Substitutions in a minibinder against a ComEA family DNA-binding protein

The target is a ComEA family DNA-binding protein from Microbacteriaceae.

Target sequence: MHVVGEVRSPGVVELEPGARVAAAIEAAGGATETAVLAGVNLARVVSDGEQILVPNADQVVAQHPGVAQPLSPGDGRINLNTADAQALETLPRVGPALALRIIEWREANGGFASVDQLLDVSGIGQKTFEQLRESVTV

Starting binder: SNYEEMVREEVLNPIDYIMKGDPELLRENYKEIVKKLKGLSAKDLEEIVDELDNLADKVDKARGKGVDYKKVMKEIMKIIDKYVAKNQ

The two are predicted to dock like this:
Amino acid sequence: MHVVGEVRSPGVVELEPGARVAAAIEAAGGATETAVLAGVNLARVVSDGEQILVPNADQVVAQHPGVAQPLSPGDGRINLNTADAQALETLPRVGPALALRIIEWREANGGFASVDQLLDVSGIGQKTFEQLRESVTV
Amino acid sequence: SNYEEMVREEVLNPIDYIMKGDPELLRENYKEIVKKLKGLSAKDLEEIVDELDNLADKVDKARGKGVDYKKVMKEIMKIIDKYVAKNQ
């Protein structure tokens, strides 16, 4: 087993057959304070000769964009229900005032149930909606 | 009516977006813009949105190189004034 990344003692560790990734990390001295353990399956049984990467936040996004999707906008789409004003301003044609209106709408309505509800936000007409729809998710 | 107010907000959104790099200049001109928009038909307002969308593309391409927001504000006013003149 080869454990690399955000562990205290990276290197080759010896484990019993059937050992899990969590045991490999413990054998490498445990995860560091910068490790993002959500990016690794700790319950998985390790294979002989396998390399285990314990990622930091940047490495999780780079290697597993789909794994970070529910917690991060790393795939290029912005979650309308969790994004703050700054994140919303990264959207095409969304300025400071519109970003606040989106947040105000979701607070008033208990969140967005679909992307189509952007049309209910003051100042978002059909043209703006078409520019946004591929860049957002709920 | 609420319809005209909704379409007017659709014009103000792209203006807010375009001028996000100089919000004080927008604030100085905001009342004049709103006043000009009040007399326009929904059709004219929709055409203004199309032209502002094209201007937003040009401004976006220039943001890394520096934007002359005084010149951009003049372009916004030219677009709106074209339709104000049509309504007599």
């Amino acid at each position: 087993m080869h454990v690399v990344g955000e562990v205290r003692s990276p290197g080759v560790v010896e484990l019993e057959p059937g050992a899990r990734v969590a045991a490999a990390i413990e054998a490498a001295g445990g995860a560091t304070e910068t490790a993002v353990l959500a990016g690794v399956n700790l319950a998985r049984v390790v294979s002989d000769g396998e390399q285990i990467l314990v990622p930091n936040a940047d490495q999780v996004v780079a290697q597993h964009p789909g794994v970070a999707q529910p917690l991060s906008p790393g795939d290029g789409r912005i979650n309308l229900n969790t994004a703050d004003a700054q994140a919303l301003e990264t959207l095409p044609r969304v300025g400071p005032a519109l970003a606040l209106r989106i947040i105000e709408w979701r607070e008033a309505n208990g969140g967005f149930a679909s992307v189509d509800q952007l049309l209910d936000v003051s100042g978002i007409g059909q043209k703006t909606f078409e520019q946004l729809r591929e860049s957002v998710t709920v | 009516s609420n319809y005209e107010e909704m379409v007017r907000e659709e014009v103000l959104n792209p203006i807010d977006y375009i001028m996000k790099g100089d919000p004080e200049l927008l604030r100085e001109n905001y009342k004049e813009i709103v006043k000009k928009l009040k007399g326009l038909s929904a059709k004219d307002l929709e055409e203004i949105v199309d032209e502002l969308d094209n201007l937003a593309d040009k401004v976006d391409k220039a943001r890394g190189k520096g934007v002359d927001y005084k010149k951009v504000m003049k372009e916004i006013m030219k677009i709106i004034d074209k339709y104000v003149a049509k309504n007599q």

Nothing here comes from a binding experiment: every structure and every effect is a computed prediction.

1. The first mutant changes binder Asp16 to Glu in helix 1 and Asp50 to Lys in helix 3, and its interface is predicted to bind worse. Neither it nor the starting design docks convincingly, so contacts cannot explain the drop or assign it to either substitution. The starting design remains the incumbent, the best design so far.

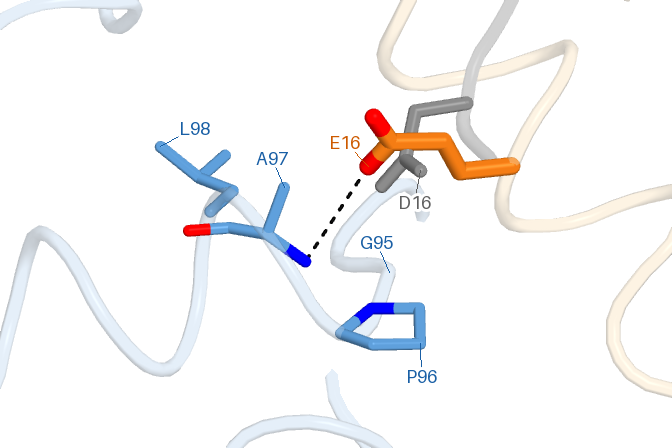
Asp16 to Glu near target Gly95 through Leu98, with the old side chain gray, the new one orange and target residues blue. The close-ups each come from a single predicted structure, whose polar contacts are dashed; only those that persist from model to model count as bonds in the text.

2. The Ala56 to Val mutant looks, in the model, like neither a better nor a worse binder than the incumbent. A little extra hydrophobic bulk on helix 3 leaves the binding mode unresolved, and Ala56 stays.

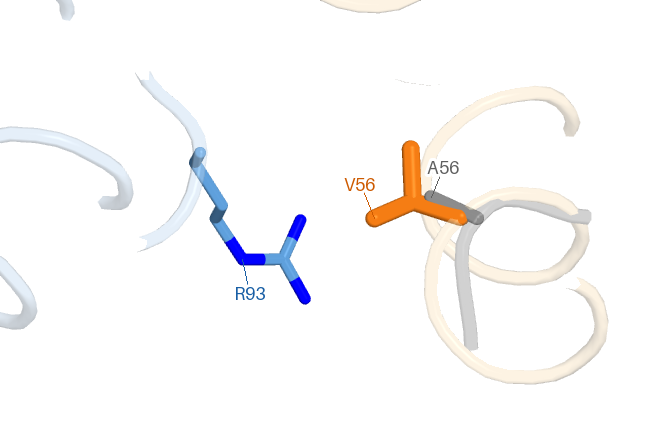
Ala56 to Val beside target Arg93, with the old binder overlaid on the new pose.

3. Should the binder carry Glu10 to Gln, its predicted affinity holds about steady. Removing this charge from helix 1 still gives no reliable placement on the target, and the substitution is dropped.

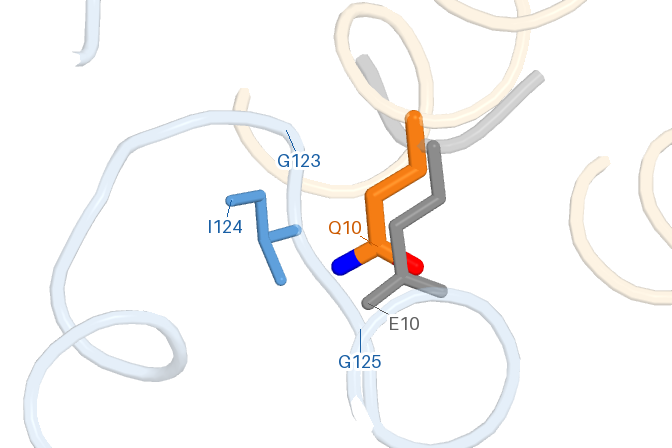
Glu10 to Gln with target Gly123, Ile124 and Gly125.

4. The mutant with Met6 to Asn and Asn13 to Phe, both in helix 1, is expected to bind more strongly than the incumbent. A defined complex now appears: Phe13 rests against target Ala97, Leu98, Arg101 and Gly123, while Asn6 hydrogen-bonds to target Ser122. The ring plausibly supplies a hydrophobic anchor between a target helix and loop, though this pair does not separate the two contributions. Both carry forward.

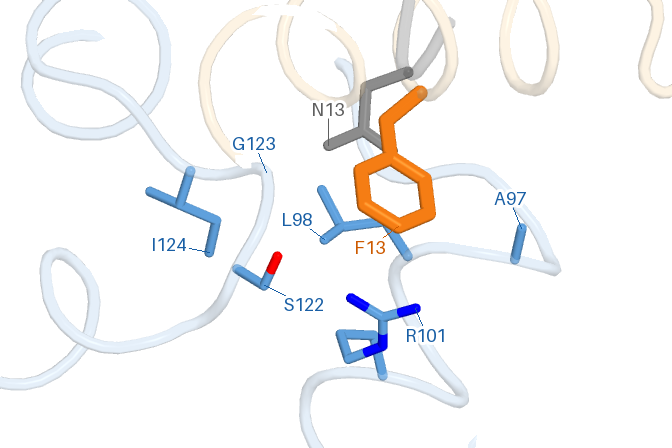
Asn13 to Phe among target Ala97, Leu98, Arg101 and Gly123.

5. With Glu9 to Met and Tyr17 to Ile in helix 1, the binder's modelled hold loosens sharply. In the incumbent, Glu9 forms a salt bridge with target Arg101 and a hydrogen bond to target Ser122, and Tyr17 lies along target Arg93, Val94 and Gly95. The mutant has no dependable binding mode. A branched isoleucine may cover that loop less well than a flat ring, but either substitution could be responsible. Neither is kept.

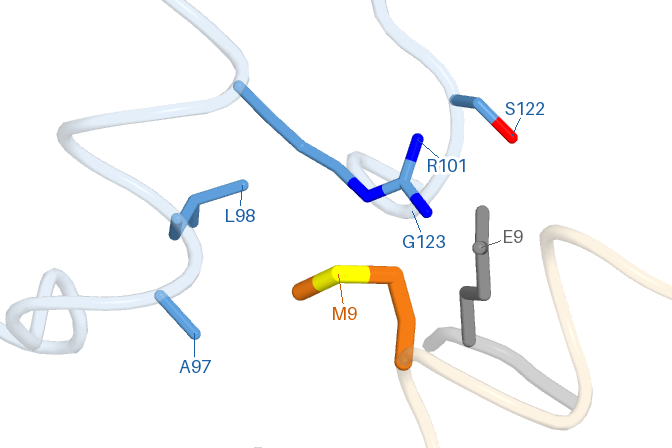
Glu9 to Met near target Arg101 and Ser122.

6. Changing Lys20 to Arg, in a binder loop, leaves computed affinity essentially unaltered. Both side chains lean on target Pro96, and arginine adds hydrogen bonds to the backbone of target Glu89 and Val94. These bring no evident benefit, perhaps because they merely replace bonds to water. Lys20 stays.

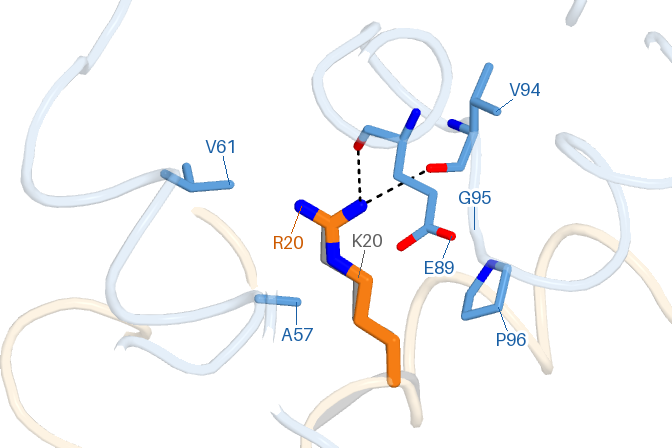
Lys20 to Arg with target Glu89, Val94 and Pro96, the old binder superimposed on the new pose.

7. For the Phe13 to Val mutant, the interface is predicted to bind worse. Valine still meets target Leu98 and Gly123 but no longer reaches Ala97 or Arg101, and binder Asn6 and Glu9 lose their hydrogen bonds to target Ser122. The smaller side chain probably underfills the site, and Phe13 is retained.

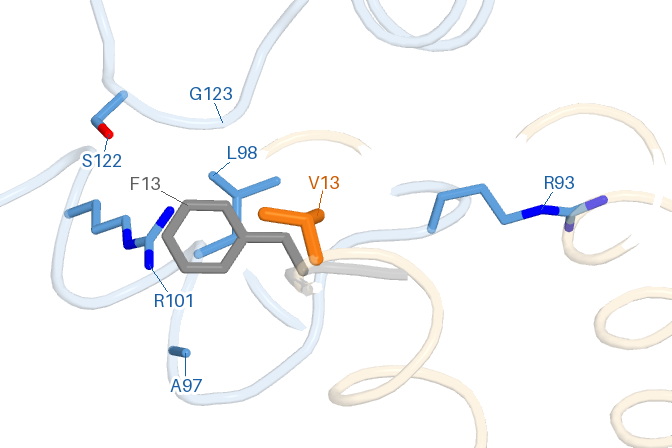
Phe13 to Val among target Ala97, Leu98, Arg101 and Gly123.

8. The Asp60 to Glu mutant looks about as good a binder as the incumbent in the prediction. Either acid on helix 3 forms a salt bridge with target Arg93, suggesting that this flexible pairing tolerates an extra methylene. Asp60 stays.

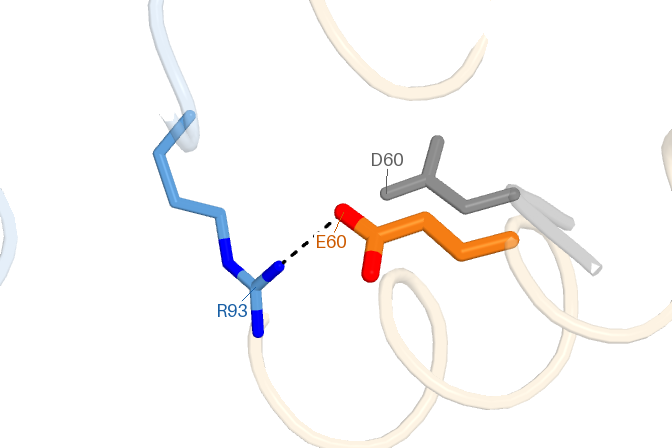
Asp60 to Glu beside target Arg93.

9. Should the binder carry Glu9 to Leu, its predicted affinity rises. Leucine sits against target Ser122, giving up glutamate's hydrogen bond there and its salt bridge with target Arg101. Binder Asn6 also loses its bond to that serine. The contacts alone do not explain the gain, though leucine favors helices and costs less to remove from water than a carboxylate. This mutant becomes the incumbent.

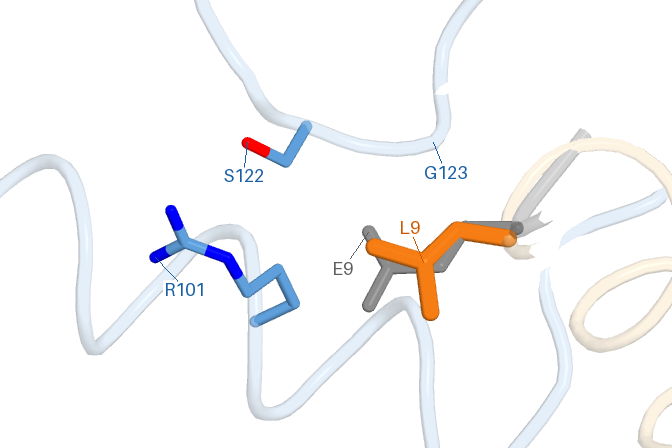
Glu9 to Leu with target Arg101, Ser122 and Gly123.

10. The Pro14 to Gln mutant is expected to show stronger binding than the incumbent. Proline makes no lasting contact, whereas glutamine lies against target Arg93 and hydrogen-bonds to its backbone. Binder Glu10 gains hydrogen bonds to target Thr128 and the Gly125 backbone. In exchange, binder Asn6 loses a bond to the target Gly123 backbone, and binder Asp57 its salt bridge with target Arg93. Removing a proline may also make helix 1 more regular. Gln14 carries forward.

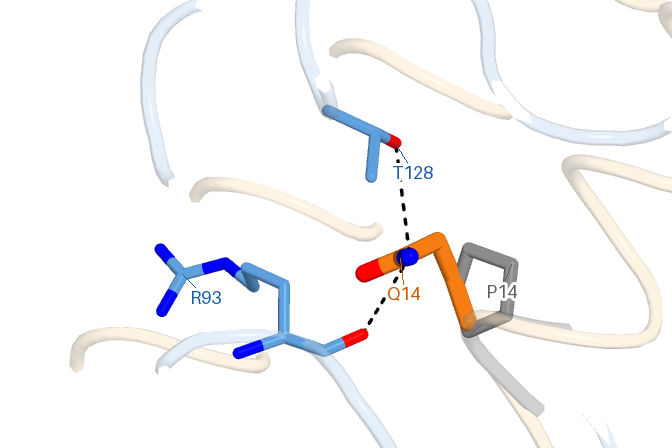
Pro14 to Gln with target Arg93 and Thr128.

11. When Phe13 to Leu and Ala56 to Tyr are both present, the binder's predicted grip loosens greatly. In the incumbent, Phe13 covers the patch around target Leu98 and Ala56 nestles against target Arg93, but the mutant cannot be placed with confidence. Losing one ring or adding the other could be the cause, and both substitutions are discarded.

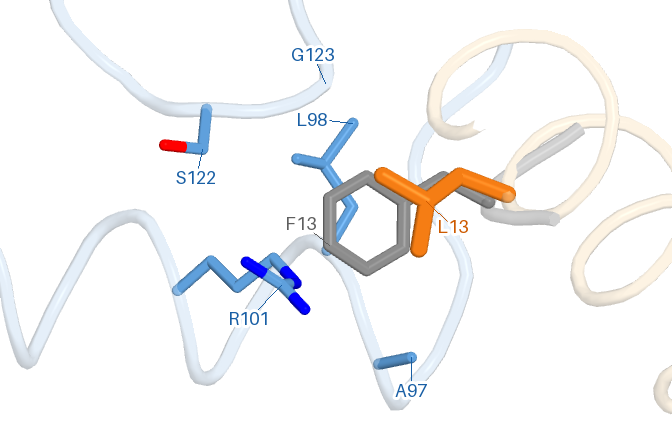
Phe13 to Leu among target Ala97, Leu98, Arg101 and Gly123.

12. Within the binder, Glu10 to Thr decreases computed affinity. Glutamate touches target Gly123 and hydrogen-bonds to target Thr128 and the Gly125 backbone, while threonine bonds only to the Gly123 backbone. Binder Gln14 also loses its bond to target Arg93. Threonine seems too short to reach the same partners, and Glu10 stays.

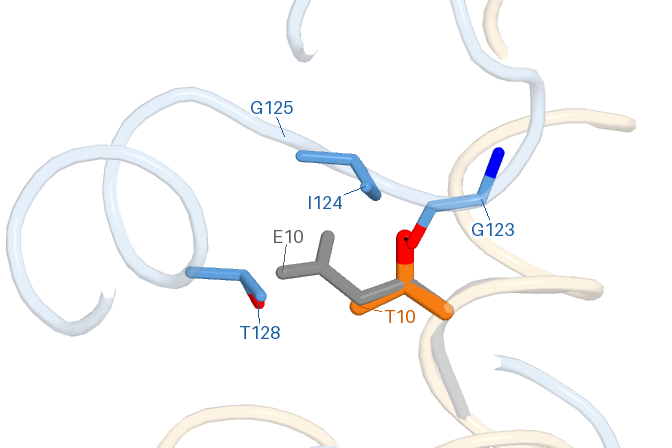
Glu10 to Thr near target Gly123, Gly125 and Thr128, with the old binder fitted onto the new pose.

13. For the mutant combining Glu10 to Lys and Asp50 to Asn, the modelled interface binds far worse. Lys10 keeps only the contact with target Gly123, and Asn50 loses the salt bridge to target Lys127. Around target Arg93, binder Gln14 lets go and binder Asp53 loses a backbone hydrogen bond. Restored interactions from binder Asn6 and Asp57 do not compensate. This region probably prefers acidic partners, although the two effects cannot be separated. The incumbent stands.

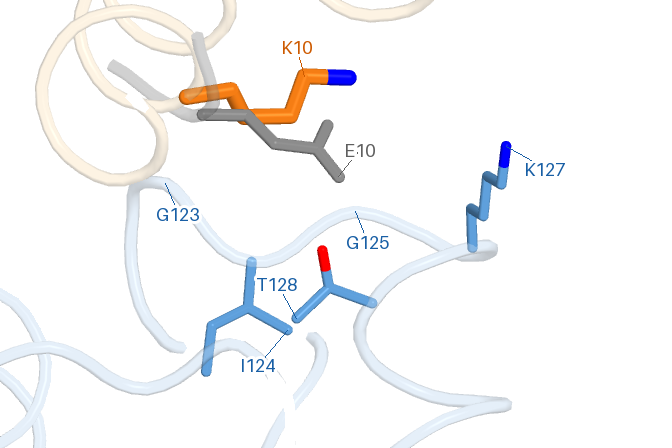
Glu10 to Lys near target Gly123, Gly125, Lys127 and Thr128.

14. With Ala56 to Tyr alone, the model suggests a far worse binder than the incumbent. Tyrosine still contacts target Arg93, but that arginine loses its salt bridge with binder Asp60 and its hydrogen bond to the backbone of binder Asp53, while gaining a bridge to binder Asp57. The bulky ring probably displaces it. This could suffice to explain mutant 11, leaving the effect of Leu13 unknown. Ala56 stays.

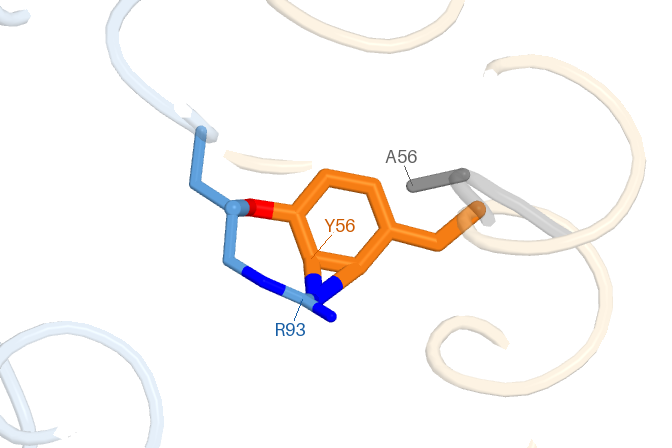
Ala56 to Tyr beside target Arg93.

15. If the binder carries Lys20 to Tyr, its predicted affinity falls. Lysine only grazes target Glu89 and Pro96, and tyrosine just brushes the proline. Such faint contacts explain little, but a positive charge near target Glu89 may help, which would fit arginine being tolerated earlier. Lys20 is retained.

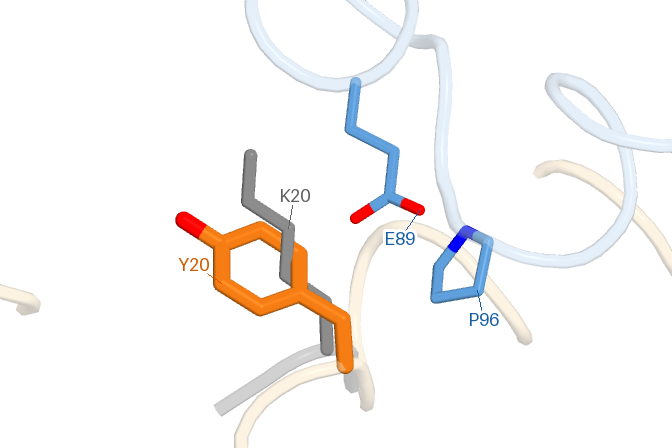
Lys20 to Tyr with target Glu89 and Pro96.

16. The Phe13 to Asn mutant is expected to bind much more weakly than the incumbent. Asparagine touches target Leu98 and hydrogen-bonds to target Arg101 and the Gly123 backbone, but the ring's broad packing is gone. Although some polar contacts appear elsewhere, binder Leu9 leaves target Ser122 and binder Gln14 loses its bond to target Arg93. This reversion isolates Phe13, which stays, and supports its role as a hydrophobic anchor.

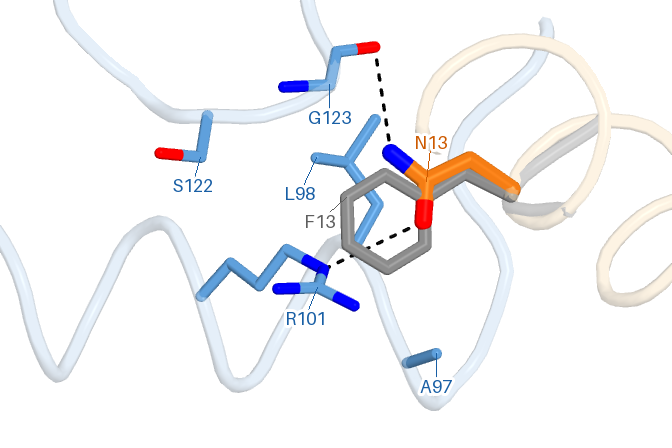
Phe13 to Asn among target Ala97, Leu98, Arg101 and Gly123.

17. With Gln14 to Met in helix 1 and Asp57 to Ala in helix 3, the binder's modelled hold is about unchanged. Methionine skims target Arg93 and Thr128 without glutamine's hydrogen bond, and residue 57 hardly reaches the arginine either way. Binder Glu10 gains contacts, and target Lys127 trades its salt bridge with binder Asp53 for packing against binder Val49. Unless these effects cancel, mutant 10 may owe more to losing proline than to gaining glutamine. Neither substitution is kept.

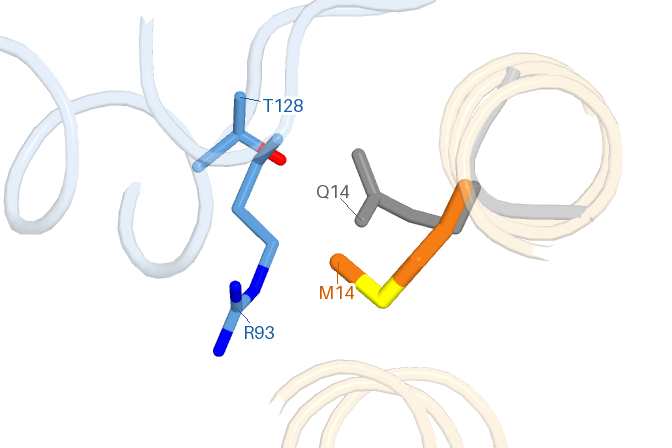
Gln14 to Met with target Arg93 and Thr128.

18. On its own, Asp16 to Glu decreases the binder's predicted affinity. Both acids contact target Ala97 and hydrogen-bond to its backbone, and glutamate also reaches target Pro96. Binder Glu10, Val49 and Asp53 change contacts as in mutant 17, but here binder Tyr17 also loses its packing against target Gly95. The longer side chain may nudge the neighboring ring off the loop. Asp16 stays.

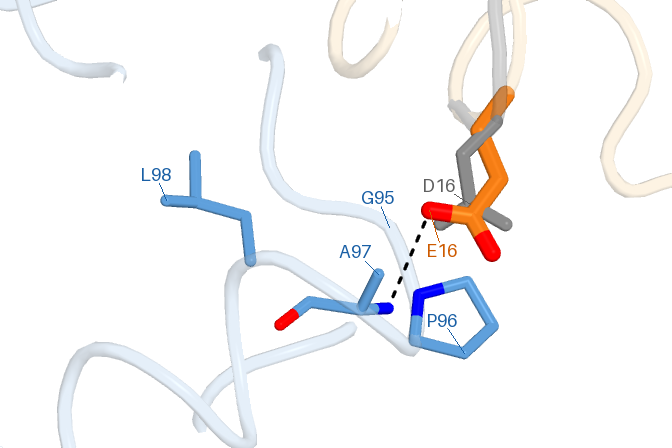
Asp16 to Glu with target Gly95, Pro96, Ala97 and Leu98.

The best design overall is mutant 10, carrying Met6 to Asn, Glu9 to Leu, Asn13 to Phe and Pro14 to Gln. It has a confidently modelled interface and is predicted to bind far better than the starting design.

Final binder: SNYEENVRLEVLFQIDYIMKGDPELLRENYKEIVKKLKGLSAKDLEEIVDELDNLADKVDKARGKGVDYKKVMKEIMKIIDKYVAKNQ

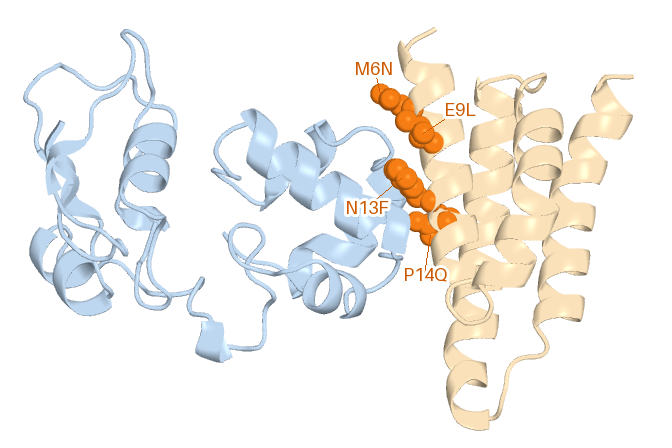
The final complex, with the target pale blue, the binder pale orange and side chains that differ from the start as orange spheres.

On binder helix 1, the predictions favor a large hydrophobic ring at position 13, covering target Ala97, Leu98, Arg101 and Gly123. Around it they favor leucine at 9 against target Ser122, glutamate at 10 reaching target Gly125 and Thr128, glutamine or possibly methionine at 14, and the short aspartate at 16 beside target Ala97. Binder Tyr17 covers target Arg93 through Gly95, though it is never tested alone, and lysine or arginine suits binder loop position 20.

On helix 3, the favored design meets the target's positive charges with acids: binder Asp50 and Asp53 pair with target Lys127, and binder Asp53 and Asp60 with target Arg93, while a small residue at 56 leaves that arginine room.

The predictions argue against a small or polar residue at binder position 13, proline at 14, threonine at 10, glutamate at 16, and tyrosine at 20 or 56. They also give little reason to chase extra hydrogen bonds, especially at the expense of hydrophobic packing.